# Antibody Fv mutations at an acidic site on archaeal TATA-box-binding protein

The target is an archaeal TATA-box-binding protein, a factor that recognizes promoter DNA, and the sequence used may cover only one domain. The site comprises two helical segments and their adjoining loops, and it is rich in acidic residues.

Target sequence: MVEDDDIEIQNVVASATFNQRLPLDRIAIYLENTEYEPEQFPGLVYRLENPKAAALLFGSGKVVCTGTKSPEQAKEATHKIIDELREADVEIDTKPDVTVQNIVASSQLEGTLNQKQ

Starting Fv: VH: DVQLQESGPSLVKPSQTLSLTCSVTGDSVKSQRWSWIRKFPGNRLEYMGFVNSKGVTKYNPSLKSRISITRDTSKNQYYLDLNSVTTEDTATYYCANKYLTYWGQGTLVTVSA VL: DIVLTQSPATLSVTPGNSVSLSCRASQSRKSQLHWYQQKSHESPRLLIKYVDQLESGIPSRFSGSGSGTDFTLSINSVETEDFGMYFCQQQYNMLRTFGGGTKLEIK

Co-folded model of the target and the binder:
């Protein structure tokens, strides 16, 4: 039997797509906690602390946010990423849709699960 | 809970360098962007510039090459140097965080012969 | 550079009444406009960020609106603690510009 307090959300993946290109070189200069090595990976990695999350930003305007513990936190993290981009003077529309793409959860069950079937 | 406090001289003579210190507690100077703002007599505010976590600086063009913002992460302080001051540089000087949500109390600097 | 023009320069109001403060930008702005309050002998306090987002801890009687070149700070039912200076502020190219301010004073 699984009860509400036995289910733990481990990770939520959310995405947003801006209707514009993102200036990753500029973001890397002015925004802290960023890593951008375009010859190795085309996206910019940005790490947040509250909520704790990691974001991938792409020049195409796509943003993928991961590492949060609820859909609400994922939306909050994405909005904070938007605010940080605006603080780095990227003029972004305030209404991109945030879509939860995946939720990873765990639960404690009685007995042993057979994972290979 | 971030706190900022300005310190330095309250009187500076024309042509000298105005030097101020901002002491930061509750956060690391290395962790974000830190700003200087000044308020002139008559309530006009002027953003002076910043130094960020990567050591990048950017300054208000109105200050030309007179301004320098530096930091000392071991003391958790950052600094304002304004060269060749005139009486028009008389103002209350504030330090502030990245978002301009935490400000120091401000320090009045008078430039007078 | 972008110039912010605030009007009126001084606004006298009886506590309990509502007011609107104007900020006009010399160039169109999307969302990079903020509002600050400064009372006598205090440091500036952020009220509204990005045109219409109320800062945490700010009373809901404050609100922001506007687009393009015209922006407004509204105070519904002014309280005695609200008297002081109000500044709009924009950001562009990692630098910031403040408006000349509106003094809100008791009528």

One helical segment carries R26, I29 and Y30 and leads to E32. The other presents D83, E84, R86 and E87, followed by a loop from D89 to K95. Binder residues are marked VH or VL and numbered sequentially along each chain; unmarked residues belong to the target.

Every structure and every effect on binding described here is a computer prediction, not a measurement. Each mutant is built on, and compared with, the best design so far, called the incumbent.

## The rim of the site and the Y30 patch

The first mutant, VH S31→T + VH S53→T + VL S31→N, replaces serines at the rim: the VH pair graze E32, and the VL serine grazes R86 and I92. Predicted affinity is lower. VH T53 rests against E32 and VL N31 hydrogen-bonds to the I92 backbone, but VH K98 loses its packing against E32 and VL Q32 its hydrogen bond to D89. The larger side chains may disturb their neighbours.

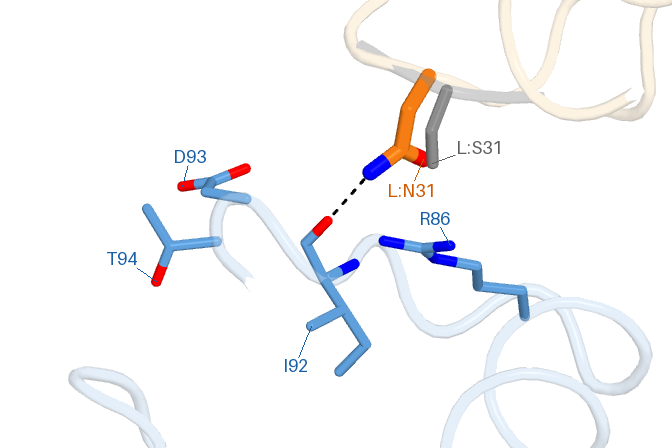
VL S31→N beside R86, I92, D93 and T94, with the old side chain gray, the new one orange and target residues blue. Each close-up shows one of several predicted models, with close polar atoms joined by dashes; the text goes by what most predictions agree on, which may be fewer bonds.

In VH S31→A + VL M94→G, the serine only brushes E32, whereas the methionine lies against Y30 and A88 and bonds to D89 through its backbone. The result is a large predicted loss. Glycine keeps the backbone bond but offers nothing to Y30 or A88, and VH R33 loses its salt bridge to E87. Uncovering this nonpolar patch is the likelier cause, since alanine sits much as the serine did.

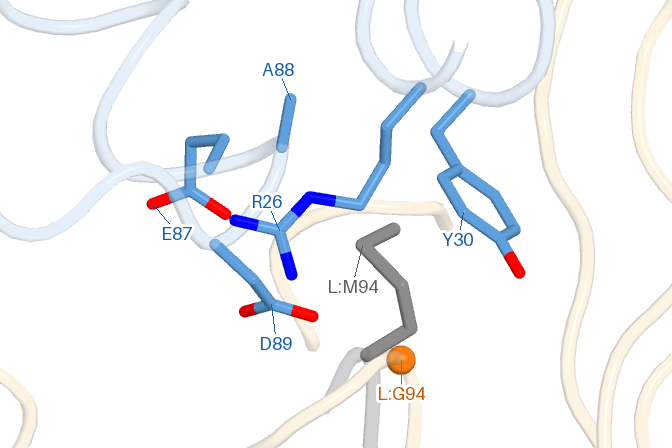
VL M94→G with R26, Y30, E87, A88 and D89.

VL K30→N + VL S31→T alters a CDR-L1 lysine that leans on E91 and the serine near R86 and I92. Predicted affinity is essentially unchanged, and the starting design stays. Neither new residue holds a lasting contact, which suggests that this edge contributes little at this stage.

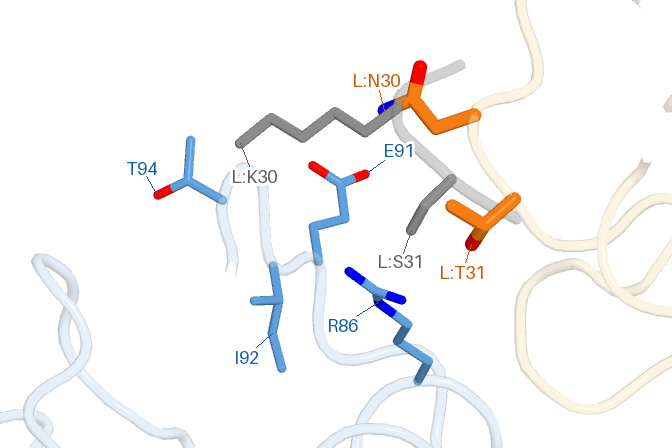
VL K30→N and VL S31→T near R86, E91, I92 and T94.

VH V56→R + VL S31→N + VL Y92→I changes a valine resting on I29, the same VL serine, and a tyrosine that skims D89 and E91. Predicted affinity is much lower. The complex cannot be modelled reliably, so contacts offer no explanation, although a long, charged arginine is plausibly a poor partner for I29.

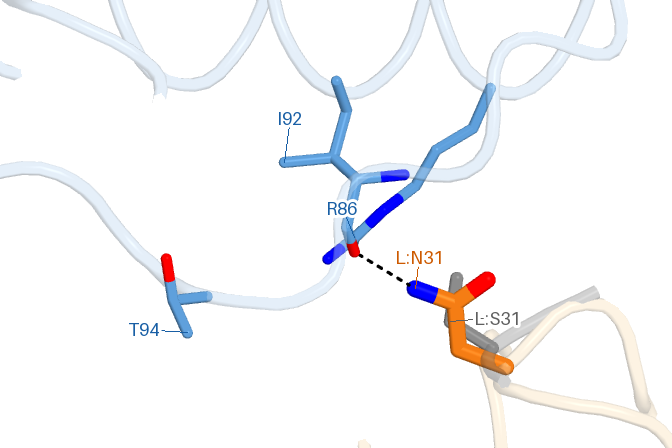
VL S31→N with R86, I92 and T94.

## The helix face from D83 to E87

VL Q91→L + VL Y92→N acts on CDR-L3, where the glutamine hydrogen-bonds to the backbone of R86 and E87 and the tyrosine makes only glancing contact. This brings a predicted gain, and the mutant becomes the incumbent. VL L91 lies against E87 and D89, while VL N92 stays peripheral. VL S31 also settles against R86, and VL Y50 against D83. A close nonpolar fit may be worth more here than the glutamine's hydrogen bonds, though the two mutations are not separated.

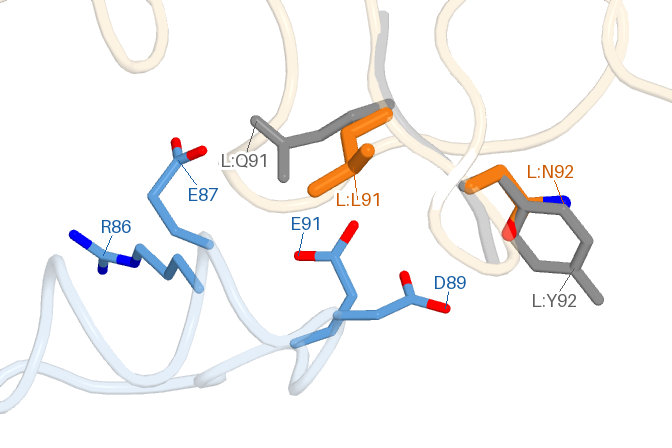
VL Q91→L and VL Y92→N with R86, E87, D89 and E91.

VH R33→K + VL Y50→K changes two well-connected residues. The arginine forms a salt bridge with E87 and bonds to the backbone of Y30, E87 and E32; the tyrosine covers D83 and R86 and hydrogen-bonds to E87 and the D83 backbone. A large predicted loss follows. VH K33 pairs with E87 and VL K50 with D83, but the other contacts of both positions vanish. Positive charge alone apparently cannot replace a guanidinium group's hydrogen bonding and a ring's broad surface.

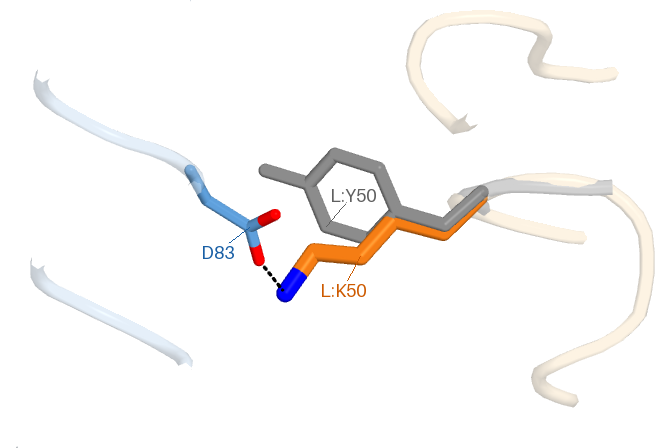
VL Y50→K near D83, with the old binder superimposed on the new pose.

In VH K98→E + VL L91→V + VL N93→D, the lysine bridges E32 and E84, the leucine contacts E87 and D89, and the asparagine bonds to D89 through its backbone. Predicted affinity is far lower. VH E98 now sits close to both glutamates, and VL V91 reaches only E87. New salt bridges, from VL D93 to R26 and from VH R33 to E32 and E84, do not compensate. Repulsion within the acidic cluster is a likely contributor.

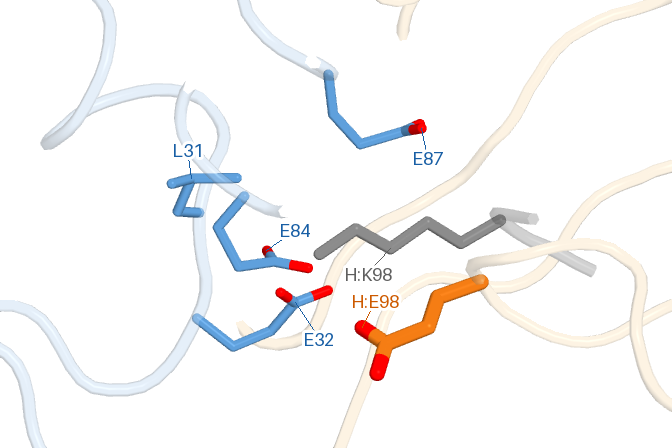
VH K98→E among L31, E32, E84 and E87.

VH Y99→R + VL N92→H replaces a CDR-H3 tyrosine that hydrogen-bonds to E84 and rests on E84 and E87, along with an asparagine at the fringe of D89. Predicted affinity is higher, and both mutations are carried forward. VH R99 forms salt bridges with E84 and E87 and lies against D83, whereas VL H92 remains marginal. Charge complementarity is a reasonable explanation, though the arginine is not tested alone.

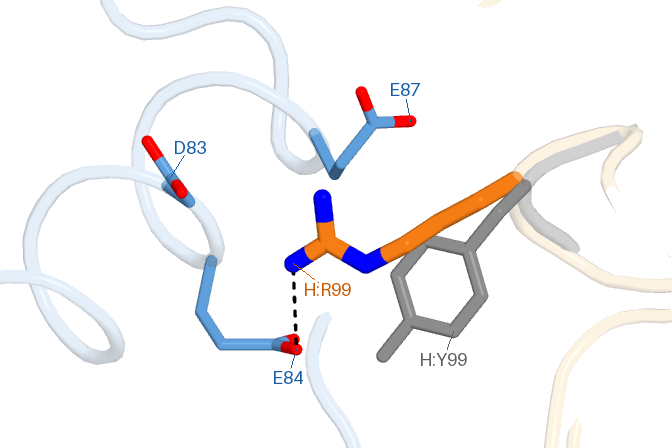
VH Y99→R with D83, E84 and E87.

VL Q32→N + VL L91→M shortens a glutamine that lies along R86 and bonds to its backbone, and swaps the leucine, now against D89. There is no appreciable predicted change, so the incumbent stands. VL N32 keeps the backbone bond without the packing, and VL M91 contacts E87. A flexible methionine seems able to substitute for leucine.

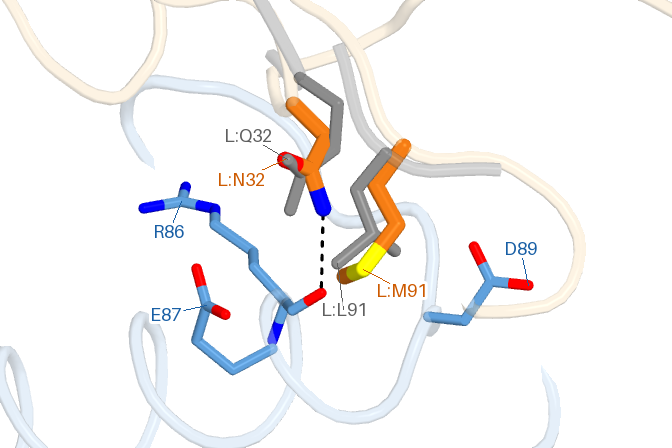
VL Q32→N and VL L91→M with R86, E87 and D89.

VH R99→Y + VL Y50→F + VL L91→M exchanges the arginine paired with E84 and E87, the tyrosine bonded to D83 and E87, and the leucine beside D89. Predicted affinity is about the same, and nothing is adopted. VH Y99 recovers its hydrogen bond to E84, VL F50 covers D83, R86 and E87, VL M91 meets E87 and D89, and VL Q53 gains a hydrogen bond to D83. In this combination, neither the arginine nor the VL 50 hydroxyl appears essential.

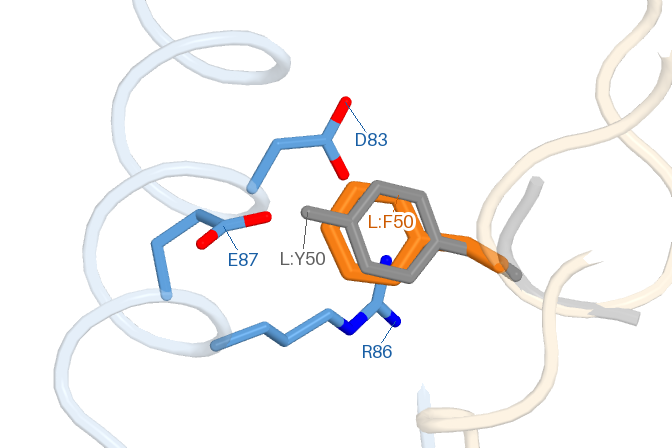
VL Y50→F against D83, R86 and E87.

## CDR-H2, CDR-L2 and CDR-L3 across both helices

In VH K54→T + VL Y50→L, the lysine hydrogen-bonds to T34 and the backbone of A28 and L31, and the tyrosine spans D83, R86 and E87. The predicted loss is large. VH T54 falls out of contact, VL L50 only grazes R86, and VL S31 also lets go of R86. Both replacements seem too short, weakening opposite sides of the site at once.

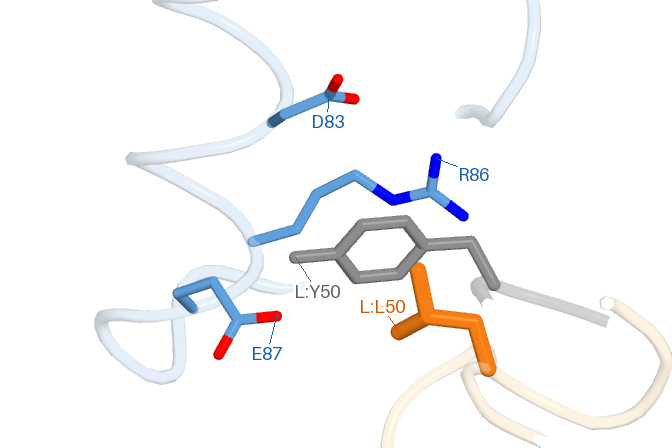
VL Y50→L with D83, R86 and E87.

VL Y50→F + VL L91→I revisits that tyrosine and the leucine touching D89. Predicted affinity is markedly lower. VL F50 contacts R86 and E87 but not D83, VL I91 only skims E87 and D89, and VL S31 releases R86. Because phenylalanine was tolerated alongside VL M91 and VH Y99, suspicion falls on isoleucine, whose branch at the β-carbon may fit poorly.

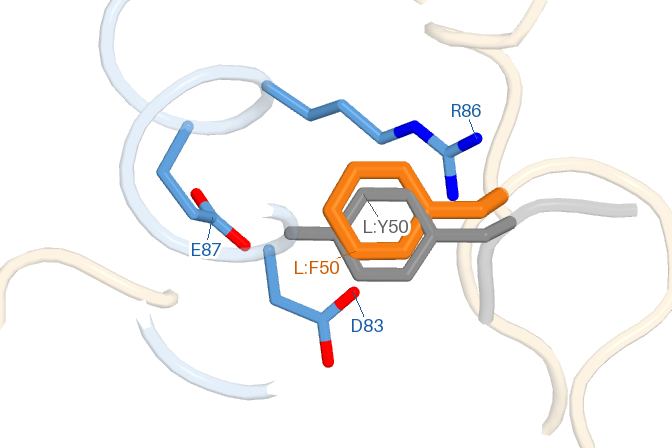
VL Y50→F beside D83, R86 and E87.

VH S53→K + VL H92→R + VL M94→I replaces marginal residues near E32 and D89, respectively, and the methionine over Y30, A88 and D89. This mutant shows a large predicted loss. VL I94 keeps the methionine's partners, VL R92 remains peripheral, and VH K53 reaches E32 and N33. However, VH R33 and VH K98 each lose a contact with E32, and VH K54 one with L31. Crowding around E32 is possible, but the contacts do not clearly account for so large an effect.

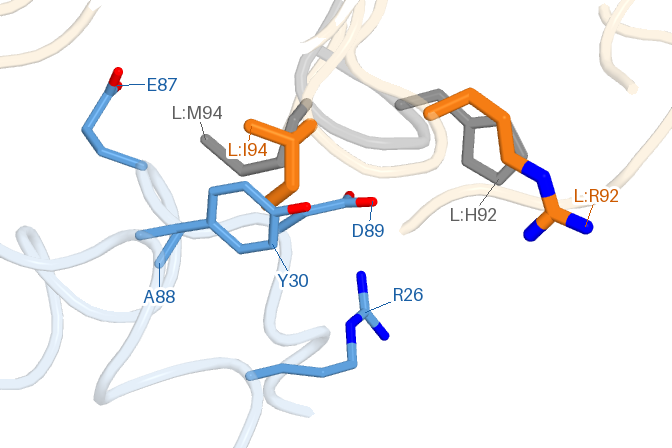
VL H92→R and VL M94→I with R26, Y30, E87, A88 and D89.

With VH S31→I + VH N52→I, isoleucines replace a serine near E32 and an asparagine bonded to the I29 backbone. Predicted affinity holds level, leaving the incumbent in place. VH I31 makes no lasting contact, and VH I52 only brushes I29, Y30 and E32. VH K54 loses its bonds to L31 and T34, which new hydrogen bonds from VH S53 to E32 may offset.

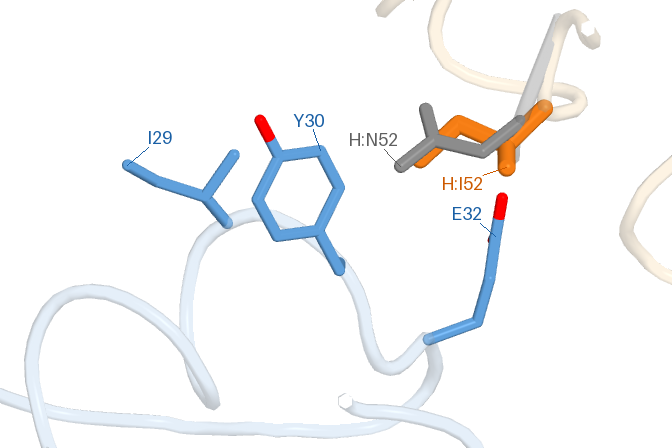
VH N52→I near I29, Y30 and E32.

VH N52→T + VL Q53→R + VL M94→F changes the same asparagine, a glutamine at the edge of D83 and R86, and the methionine on the Y30 patch. Predicted affinity is higher, and this mutant becomes the incumbent. VH T52 rests on Y30, and VL R53 forms a salt bridge with D83 despite lying near the like-charged R86. VL F94 covers R26, Y30, A88 and D89, though the backbone bond to D89 is gone. VL K30 gains contact with I92, and VL S31 and VL V51 with T94. Broader nonpolar coverage and the added ion pair may both help.

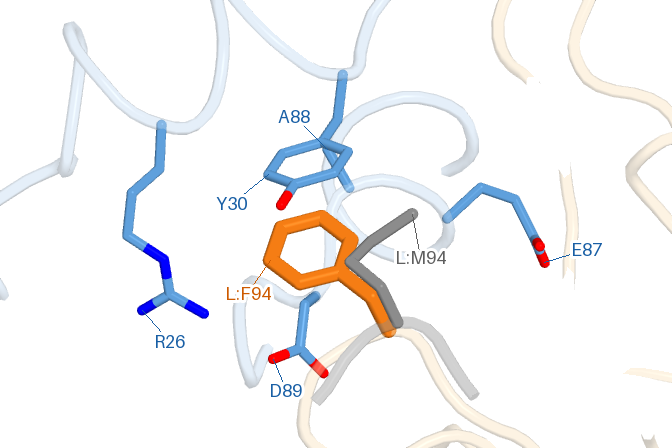
VL M94→F with R26, Y30, E87, A88 and D89.

## VL contacts around R86 and VH contacts at E87

VL R53→Q + VL L91→I replaces the arginine paired with D83 and the leucine, now against E87. A large predicted loss results. VL Q53 merely grazes R86, VL I91 hardly reaches D89, and VL K30 withdraws from I92 and D93. The missing salt bridge may matter, but this also echoes the earlier mutants with a β-branched residue at VL 91.

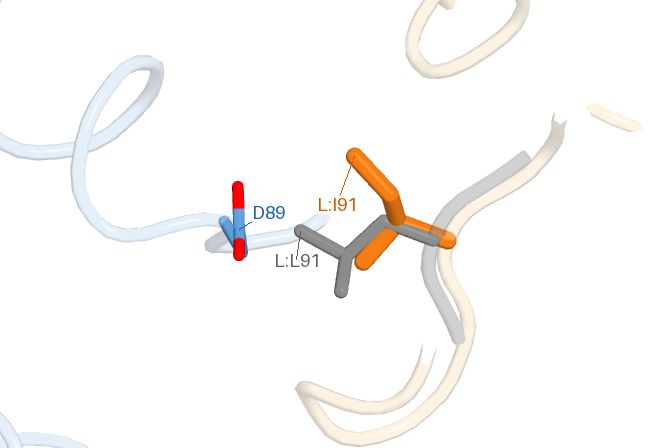
VL L91→I near D89, with the old binder superimposed on the new pose.

In VH R33→K + VL Y50→T + VL H92→E, the arginine bonds to the E87 backbone, the tyrosine spans D83, R86 and E87, and the histidine borders D89 and E91. Predicted affinity is much lower, and no dependable binding mode emerges. Any cause is therefore conjecture, but the mutant alters two central residues and introduces an acid where the histidine faced acidic neighbours.

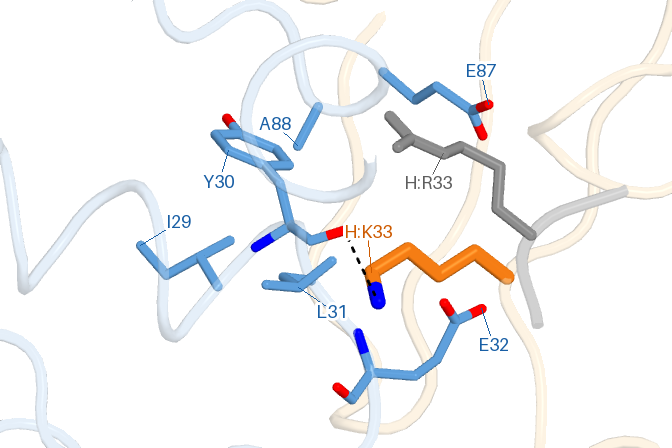
VH R33→K with I29, Y30, L31, E32, E87 and A88.

VL S31→E + VL Y50→S + VL R53→G replaces a serine now hydrogen-bonded to R86 and the I92 backbone, the tyrosine over D83 and R86, and the arginine paired with D83. Here the predicted loss is large. None of the new residues engages the target consistently, and VL K30 detaches from E91, I92 and D93. The VL side probably loses much of its hold, which a regained salt bridge from VH R99 to E87 cannot offset.

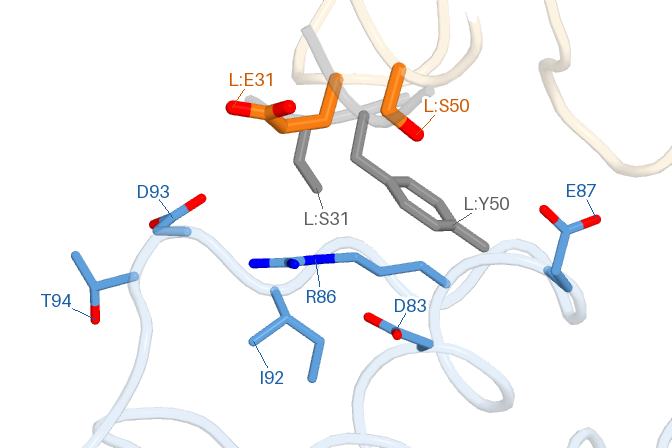
VL S31→E and VL Y50→S with D83, R86, E87, I92, D93 and T94.

## The resulting interface

The best design differs from the start by VH N52→T + VH Y99→R + VL Q53→R + VL Q91→L + VL Y92→H + VL M94→F. Its predicted affinity is much higher, and its interface is modelled with confidence.

Final Fv: VH: DVQLQESGPSLVKPSQTLSLTCSVTGDSVKSQRWSWIRKFPGNRLEYMGFVTSKGVTKYNPSLKSRISITRDTSKNQYYLDLNSVTTEDTATYYCANKRLTYWGQGTLVTVSA VL: DIVLTQSPATLSVTPGNSVSLSCRASQSRKSQLHWYQQKSHESPRLLIKYVDRLESGIPSRFSGSGSGTDFTLSINSVETEDFGMYFCQQLHNFLRTFGGGTKLEIK

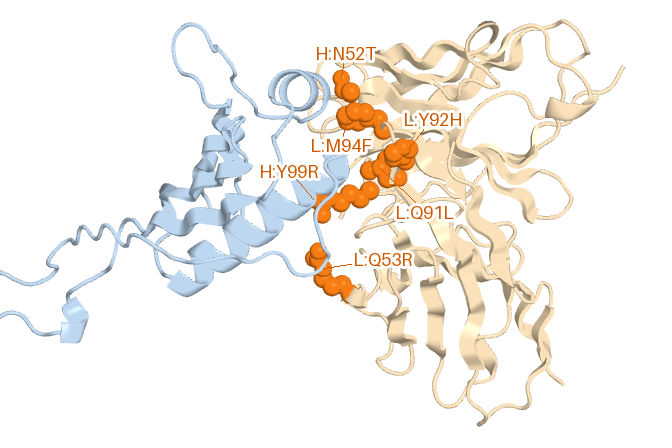
The whole final complex, with the target pale blue, the binder pale orange and side chains that differ from the start as orange spheres.

Because mutations arrive in groups, preferences at single positions are inferences. On the acidic face, the predictions favor well-placed basic residues: VH K98 between E32 and E84, VH R99 at E84, VL R53 at D83, and VH R33 and the unvaried VL R96 at E87. Tyrosine can also serve at VH 99.

They also favor close packing: an aromatic ring at VL 50 over D83 and R86, leucine or methionine at VL 91 beside E87, and a large nonpolar residue at VL 94, with phenylalanine in the best design. VH F50, VH T52 and VH V56 cover the neighbouring I29 and Y30, while VH K54 and VL S31 supply hydrogen bonds on opposite flanks.

The predictions argue against an acid at VH 98, lysine at VH 33, nonaromatic residues at VL 50, β-branched residues at VL 91 and glycine at VL 94. Extra positive charge is not enough by itself, and seems to help only where the surrounding packing and hydrogen bonds are largely preserved.